Variants of a nanobody against the bacterial LexA repressor

The target is the LexA repressor: MTPRQREILELIRAAVARDGVAPTLEELARDAGLASKATVHKHLAALEAAGAIRTRPGRARGLELVDEAGPGLATVPLLGRVAAGRPIDAVEDPEAIQIPEAFLGSGETYALEVRGDSMAEDGILDGDWVIVERRDTAEDGEVVVALVDGEEATLKRIHHRGATVVLEPANAAYAPLEYAAERVRVRGVVIGQMRSYRKR

The starting nanobody, numbered sequentially along its chain, is: QLQLVESGGGLVQPGGSLRLSCEASGFWFSIWRMYWYRQAPGKQRELVATIFRNGNTNYADSVKGRFTISRDNAKNTVYLQMNSLRPEDTAIYYCAKNPNSIYDDDLYWGKGTPVTVSS

The predicted pose of the binder on its target:
């Protein structure tokens, strides 16, 4: 990234911090002292190629900052909800959240929003975010994100019994469920969780 | 809108080298692990190399010490440097990314770039 590209990136950051919205190309050109929008487009293309911003075509304020986490923070994708019911469609570019860097797993890390209370006795409540390390396998006693029959994502403690798998809730209101092993697909292991008390 | 575009394949002599590139767009490249796979004629696709967001790497045993995966987040590009090429490395090489949904098993694939190693 060139010094000029860094300068433009800092102008974008300042505008977002000041106004709560992305600058328009005209505002950015003015702030950067650039004579033309063509020059701004060139710099934005370079910043996007560098992964510092993302642009949304056809929007006056379509600039987005990418992964500008401060020291001690990391950005991870939010890949939907762990809930009963219909699968969450994430074919489009998923949202992302910032997490403390200490929660970042050694492999690919993602987040899910918790729906329901089956893990409440382990302190995982409805509305929490769980931080998940992507894996296709897990050891006995780990809390996993699992798909049963390719549908509903669920949070449970997993135990293997040869040809079967037991998915154990952390809530006395729910019974452990036993499935043929081929029906259960592990999508990751829960390595952390976050809760906000702010209202949405 | 998600695209993975491979390039750099071609015909090369045994013992030669090639560098493959995969340019990515339509997603947050820097936070995703990336893969190279290959498919030889009449065979299933096989994983060749993985590069994680933190730069850690894994390789298939058949290519360890000869191939190097790398990434340039500034260019949204993943590379595969292939050295000491052998005829059995002949394949179509594919760049790949995990799906955006935990419900999907299928990787997102590029179109592939053919590599032929022959005398």
């Amino acid at each position: 990234m060139t010094p000029r590209q860094r300068e433009i990136l800092e102008l974008i950051r300042a505008a977002v911090a000041r106004d709560g919205v992305a600058p328009t190309l005209e505002e950015l050109a003015r702030d950067a002292g650039l004579a033309s929008k063509a020059t701004v487009h060139k710099h934005l293309a370079a910043l996007e190629a560098a992964g510092a911003i993302r642009t949304r075509p056809g929007r006056a304020r379509g600039l987005e900052l990418v992964d500008e986490a401060g020291p001690g923070l990391a950005t991870v994708p939010l890949l939907g909800r762990v809930a009963a019911g219909r699968p969450i469609d994430a074919v489009e570019d998923p949202e992302a959240i910032q997490i403390p860097e200490a929660f970042l797993g050694s492999g690919e890390t993602y987040a899910l929003e918790v729906r329901g209370d089956s893990m409440a006795e382990d302190g995982i409540l409805d509305g929490d975010w769980v931080i998940v390390e992507r894996r296709d396998t897990a050891e006995d006693g780990e809390v996993v994100v699992a798909l049963v029959d390719g549908e509903e994502a669920t949070l449970k403690r997993i135990h293997h019994r040869g040809a079967t798998v037991v998915l154990e809730p952390a809530n006395a209101a729910y019974a452990p469920l036993e499935y043929a092993a081929e029906r259960v697909r592990v999508r990751g292991v829960v390595i952390g969780q976050m809760r906000s008390y702010r209202k949405r | 809108q998600l695209q993975l575009v491979e390039s750099g394949g071609g015909l090369v002599q045994p013992g030669g080298s090639l560098r493959l590139s995969c340019e990515a767009s339509g997603f947050w490249f820097s936070i995703w692990r990336m893969y190279w796979y290959r498919q030889a004629p009449g065979k299933q696709r096989e994983l060749v190399a993985t590069i994680f967001r933190n730069g850690n790497t894994n390789y298939a045993d058949s290519v360890k010490g000869r191939f190097t995966i790398s990434r340039d987040n500034a260019k949204n590009t993943v590379y595969l440097q292939m050295n000491s090429l052998r005829p059995e490395d002949t394949a179509i090489y594919y760049c790949a990314k995990n799906p955006n949904s935990i419900y999907d098993d299928d990787l997102y694939w590029g179109k592939g770039t053919p590599v032929t190693v022959s005398s």

All structures and effects on binding described here come from computation, not experiment.

What happens with I to L at position 31 and N to H at position 54? The nanobody's I31 rests on LexA's V76 and P77, while N54 only grazes the target's S106. The variant ranks lower and yields no reliable pose. Leucine's different branching may fit that strand less well, but the two changes cannot be separated.

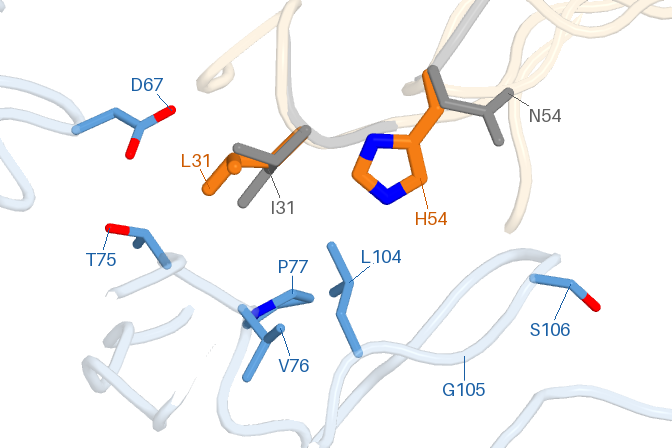
I to L at position 31 and N to H at position 54 are overlaid on the earlier pose, with old side chains gray, new ones orange and target residues, including V76, P77 and S106, blue. Here and below, any dashes link polar atoms that lie close in one sampled model; some don't hold up in repeat predictions, and the text doesn't count them.

How about I to L at position 102 with D to K at position 105? In CDR3, I102 sits against LexA's L79, Y110 and L112, and D105 forms salt bridges with its R185 and R187. This pair is predicted to weaken binding. Its placement is uncertain, though a lysine facing two arginines would plausibly be repelled, whatever the leucine contributes.

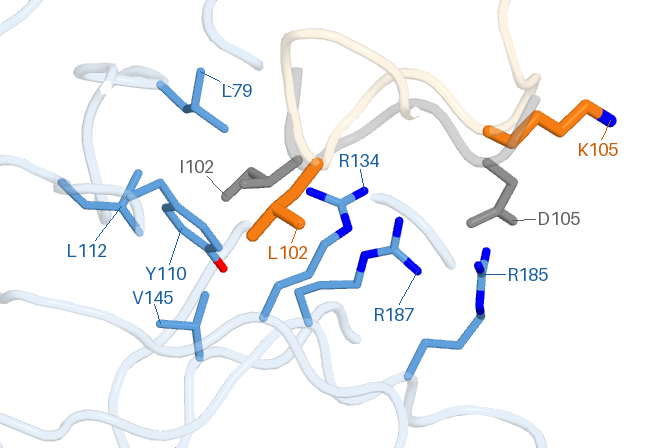
I to L at position 102 and D to K at position 105 are laid onto the earlier pose near target L79, Y110, L112, R185 and R187.

What follows from R to Y at position 33 and N to D at position 58? R33 makes a salt bridge with LexA's E108, and N58 has no lasting contact. The variant is superior by the score and becomes the incumbent, the design on which further changes are made. Y33 lies against the target's G107 and E108 and hydrogen bonds to both, while D58 still has no steady partner. That points to position 33, without isolating it.

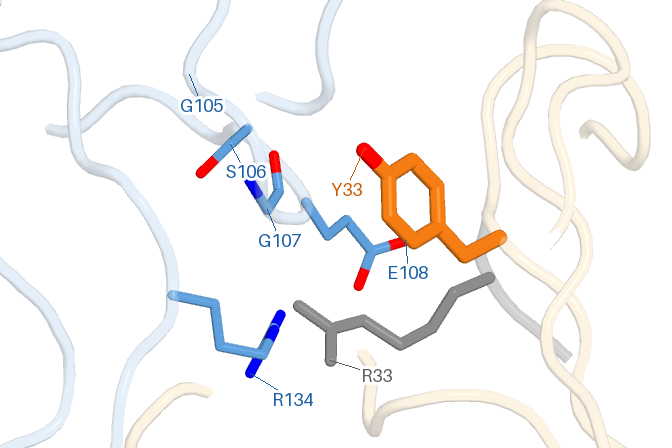
R to Y at position 33 is shown beside target G107 and E108.

What does I to D at position 102 do? Besides touching LexA's L79, Y110 and L112, the isoleucine hydrogen bonds through its backbone to the target's R187. The change is expected to reduce affinity greatly, and no dependable pose emerges. Burying a charge among those largely nonpolar side chains would probably strip it of water with little in return.

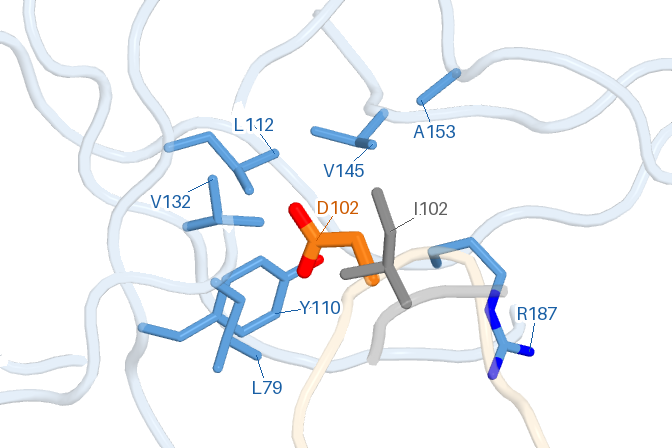
I to D at position 102 is overlaid on the earlier pose among target L79, Y110 and L112.

And Y to A at position 33, where the tyrosine engages LexA's G107 and E108? This variant ranks higher and takes over as incumbent. A33 touches only the target's E108, while the nanobody's F52 regains a contact with G107 that disappeared when tyrosine came in. A small residue here may let its neighbours settle against LexA, outweighing the lost hydrogen bonds.

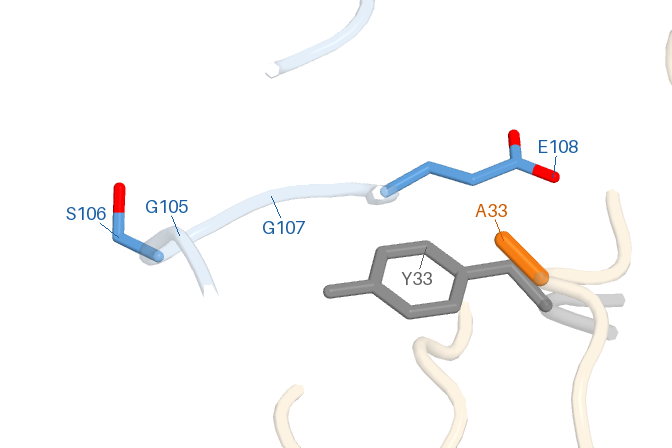
Y to A at position 33 appears with target residues G105 to E108.

How does N to R at position 100 fare? The asparagine hydrogen bonds to the backbone of LexA's V91 and E92 and leans on V91 and P94. Arginine is far inferior by the score. There is no trustworthy pose to inspect, but a long, charged side chain seems unlikely to reproduce a short amide's close fit to this loop.

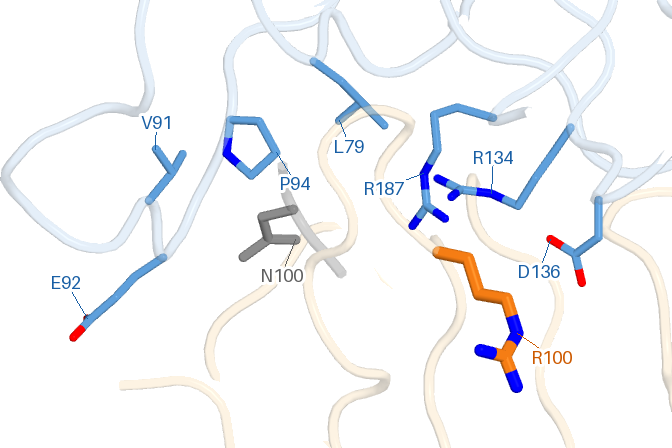
N to R at position 100 is set on the earlier pose near target V91, E92 and P94.

What if W to T at position 28 comes with A to L at position 33? W28 covers LexA's T75 and A96, and A33 meets its E108. The combination is predicted to be very damaging. The nanobody shifts, T28 hydrogen bonds to the target's D93, and L33 still touches E108, but the nanobody's Y35 loses its hydrogen bond to that glutamate. Loss of the broad ring, crowding at position 33, or both could be responsible.

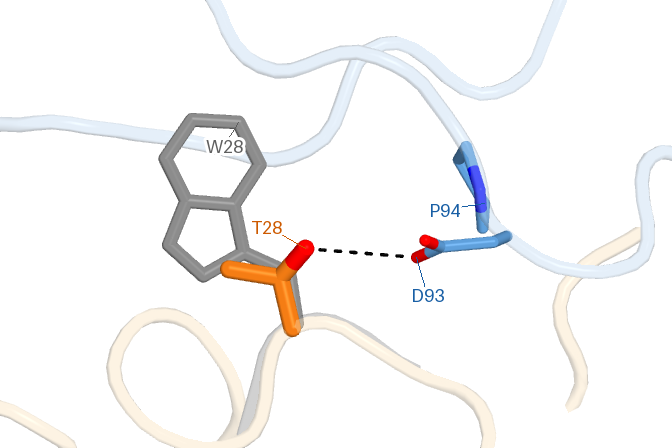
W to T at position 28 is shown near target D93 and P94, with the earlier binder laid onto the new pose.

Where does W to S at position 32 land, given that this tryptophan lies on LexA's P77 and L79? It ranks below the incumbent. Serine makes no persistent contact, although the nanobody's N98 and I102 gain contacts with the target's E108 and L79, respectively. A small polar group presumably cannot cover the nonpolar surface that the ring does.

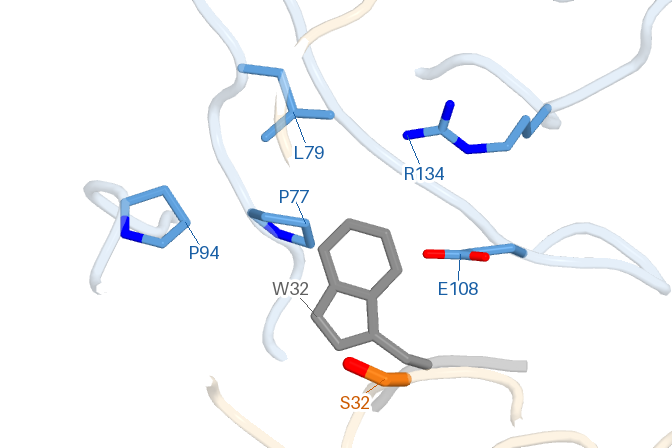
W to S at position 32 is drawn with target P77, L79 and P94.

What comes of I to Q at position 31 together with N to Y at position 100? I31 runs along LexA's T75, V76 and P77, and N100 bonds to the backbone of its V91 and E92. Binding is predicted to weaken sharply, and the variant cannot be placed with confidence. Either change might be costly, since one puts a polar group at a nonpolar contact and the other replaces a compact amide with a bulky ring.

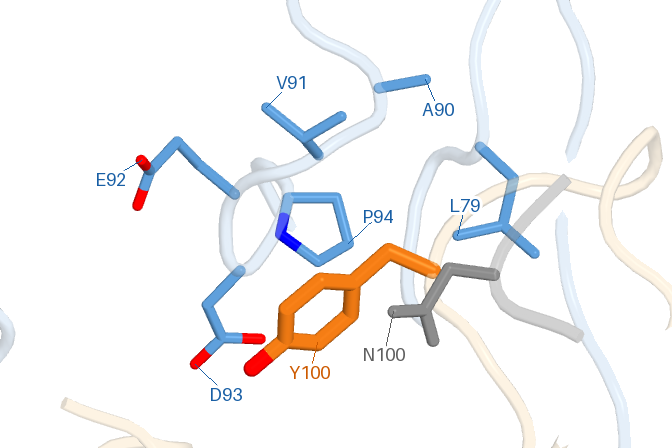
N to Y at position 100 appears beside target V91, E92, D93 and P94.

What about P to D at position 99 with D to A at position 104? P99 just brushes LexA's L79 and R134, while D104 has a salt bridge to its R86 and a backbone hydrogen bond to its R187. This variant ranks much lower. A104 keeps the backbone bond but loses the salt bridge, and D99 hardly reaches the target's R134. The missing charge pair may matter, as may the loss of proline's rigidity.

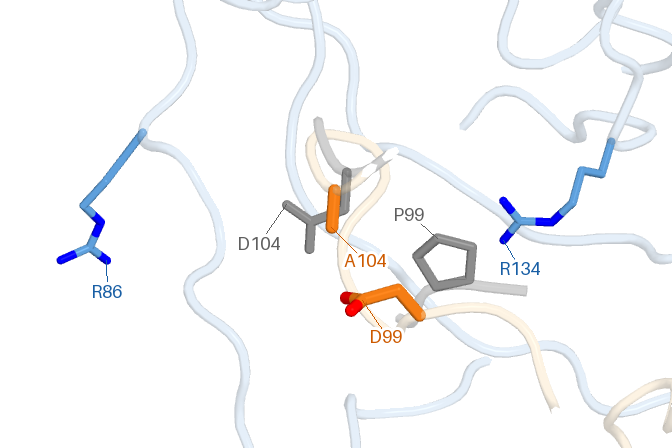
P to D at position 99 and D to A at position 104 are shown with target R86 and R134.

How does Y to F at position 103 compare? The tyrosine contacts LexA's G85 to P87, L147 and E151 to A153, and hydrogen bonds to A84 and R86. The change is predicted to be tolerated, ranking about level, so the incumbent keeps tyrosine. F103 retains the target's L147, E151 and A153, and contacts appear elsewhere, including a salt bridge from the nanobody's R53 to LexA's E68. The ring may matter more than the hydroxyl, or the gains may offset the losses.

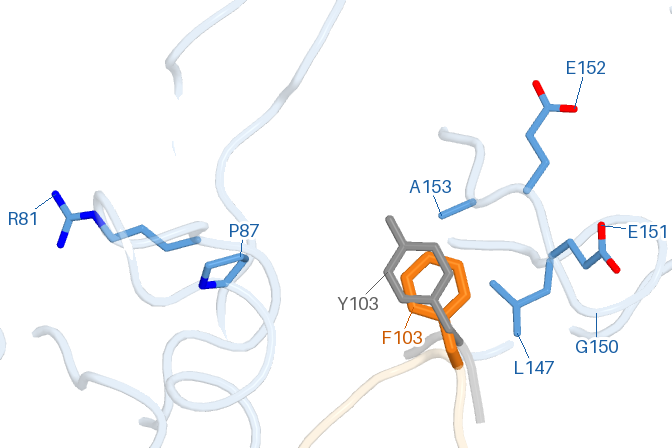
Y to F at position 103 is drawn among target P87, L147, E151 and A153.

What is the effect of P to N at position 99, where proline only skims LexA's L79 and R134? It is expected to reduce affinity. Asparagine scarcely meets the target's L79, and the nanobody's D104 loses its backbone hydrogen bond to R187. An effect further along the loop suggests that proline helps hold CDR3 in shape.

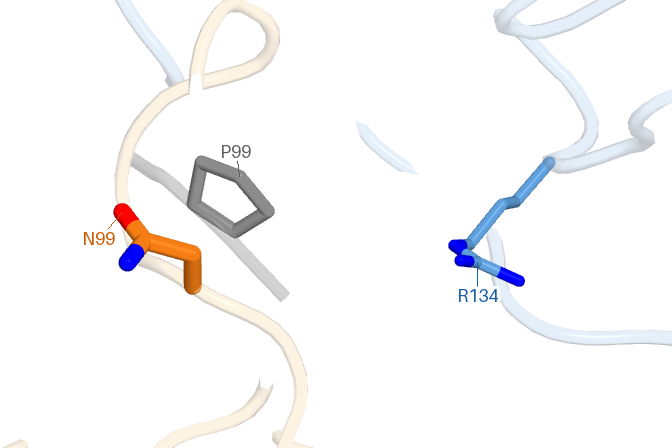
P to N at position 99 is shown near target R134.

How does a large ring do in place of that lightly touching proline, with P to Y at position 99? The variant is inferior by the score. Y99 presses on LexA's R134 and R187 and hydrogen bonds to the R187 backbone. However, the nanobody's N100 loses its bond to the target's V91, and D105 its salt bridge to R187. The new contacts seem to come at the expense of the loop's arrangement.

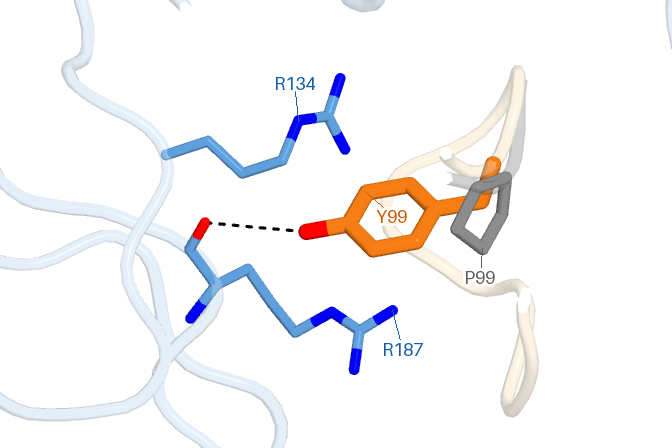
P to Y at position 99 appears with target R134 and R187.

What of N to W at position 98? The asparagine hydrogen bonds to LexA's E108 and rests against its R134. The change is predicted to be damaging. Tryptophan reaches the target's L79, R134 and R187 but makes no bond to E108, so a well-placed polar contact may be worth more here than added bulk.

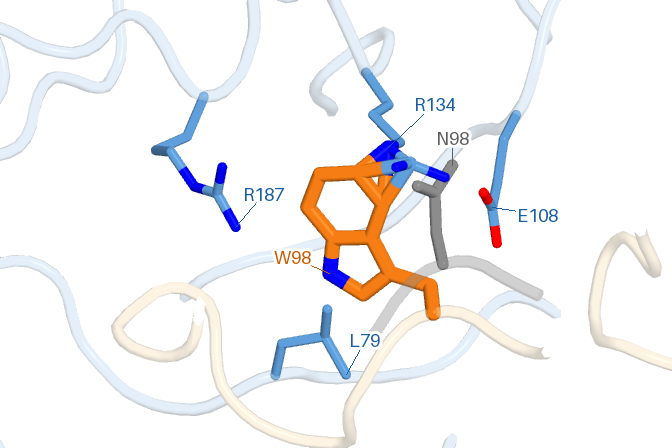
N to W at position 98 is drawn with target L79, E108, R134 and R187.

What results from F to L at position 52, where the CDR2 phenylalanine sits on LexA's G107? Leucine is expected to enhance affinity, and this variant becomes the incumbent. L52 touches the target's E108 as well as G107, and the neighbouring R53 gains a contact with LexA's A74. The smaller, branched side chain probably follows this target loop more closely than a flat ring can.

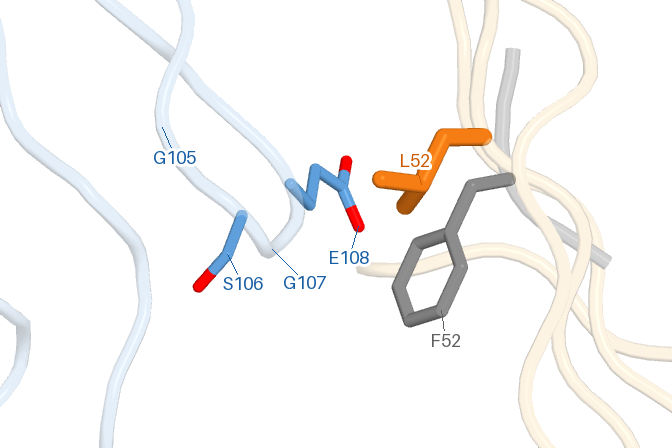
F to L at position 52 is shown beside target G107 and E108.

With L52 in place, what does A to Y at position 33 do to a site where alanine touches only LexA's E108? The variant ranks far lower. Y33 again hydrogen bonds to the target's G107 backbone and contacts G107 and E108, but L52 loses its hold on both, and Y103 loses its bond to LexA's A84. Positions 33 and 52 appear to compete for the same patch, which agrees with the earlier preference for alanine.

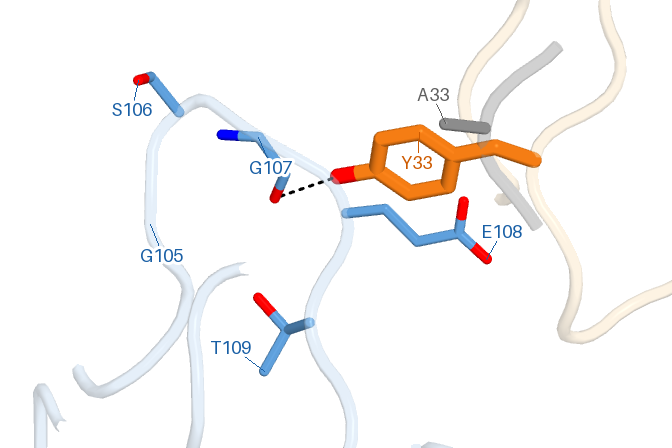
A to Y at position 33 appears with target residues G105 to T109.

The best design overall therefore carries R to A at position 33, F to L at position 52 and N to D at position 58, the last never tested alone. It ranks far higher than the start, and its interface is predicted with moderate confidence.

Its sequence is: QLQLVESGGGLVQPGGSLRLSCEASGFWFSIWAMYWYRQAPGKQRELVATILRNGNTDYADSVKGRFTISRDNAKNTVYLQMNSLRPEDTAIYYCAKNPNSIYDDDLYWGKGTPVTVSS

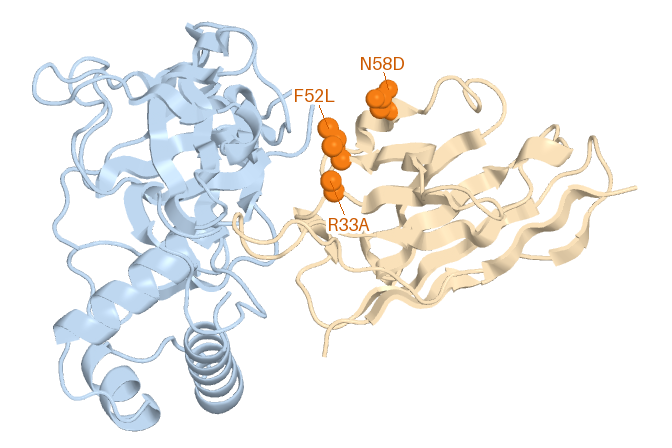
The whole final complex is shown with LexA pale blue, the nanobody pale orange and the side chains that differ from the start as orange spheres.

What, then, does LexA want from a binder? In CDR3, the predictions favor isoleucine at 102 against the target's L79, Y110 and L112, and an aromatic ring, tyrosine or phenylalanine, at 103 against its L147 and A153. They favor short amides at 98 and 100, bonding to LexA's E108 and to its V91 and E92 backbone, with proline between them. Aspartates at 104 and 105 pair with the target's R86, R185 and R187, although each was changed only alongside another residue.

In CDR1 and CDR2, the predictions favor tryptophan at 32 over LexA's P77 and L79, and a small residue at 33 that leaves room for leucine at 52. The nonpolar contacts of the nanobody's W28 and I31 also look worth keeping, on the weaker evidence of paired changes. The predictions argue against a negative charge at 102, bulk at 33, 98 or 100, and replacing the proline at 99, even when the new side chain makes more contacts of its own.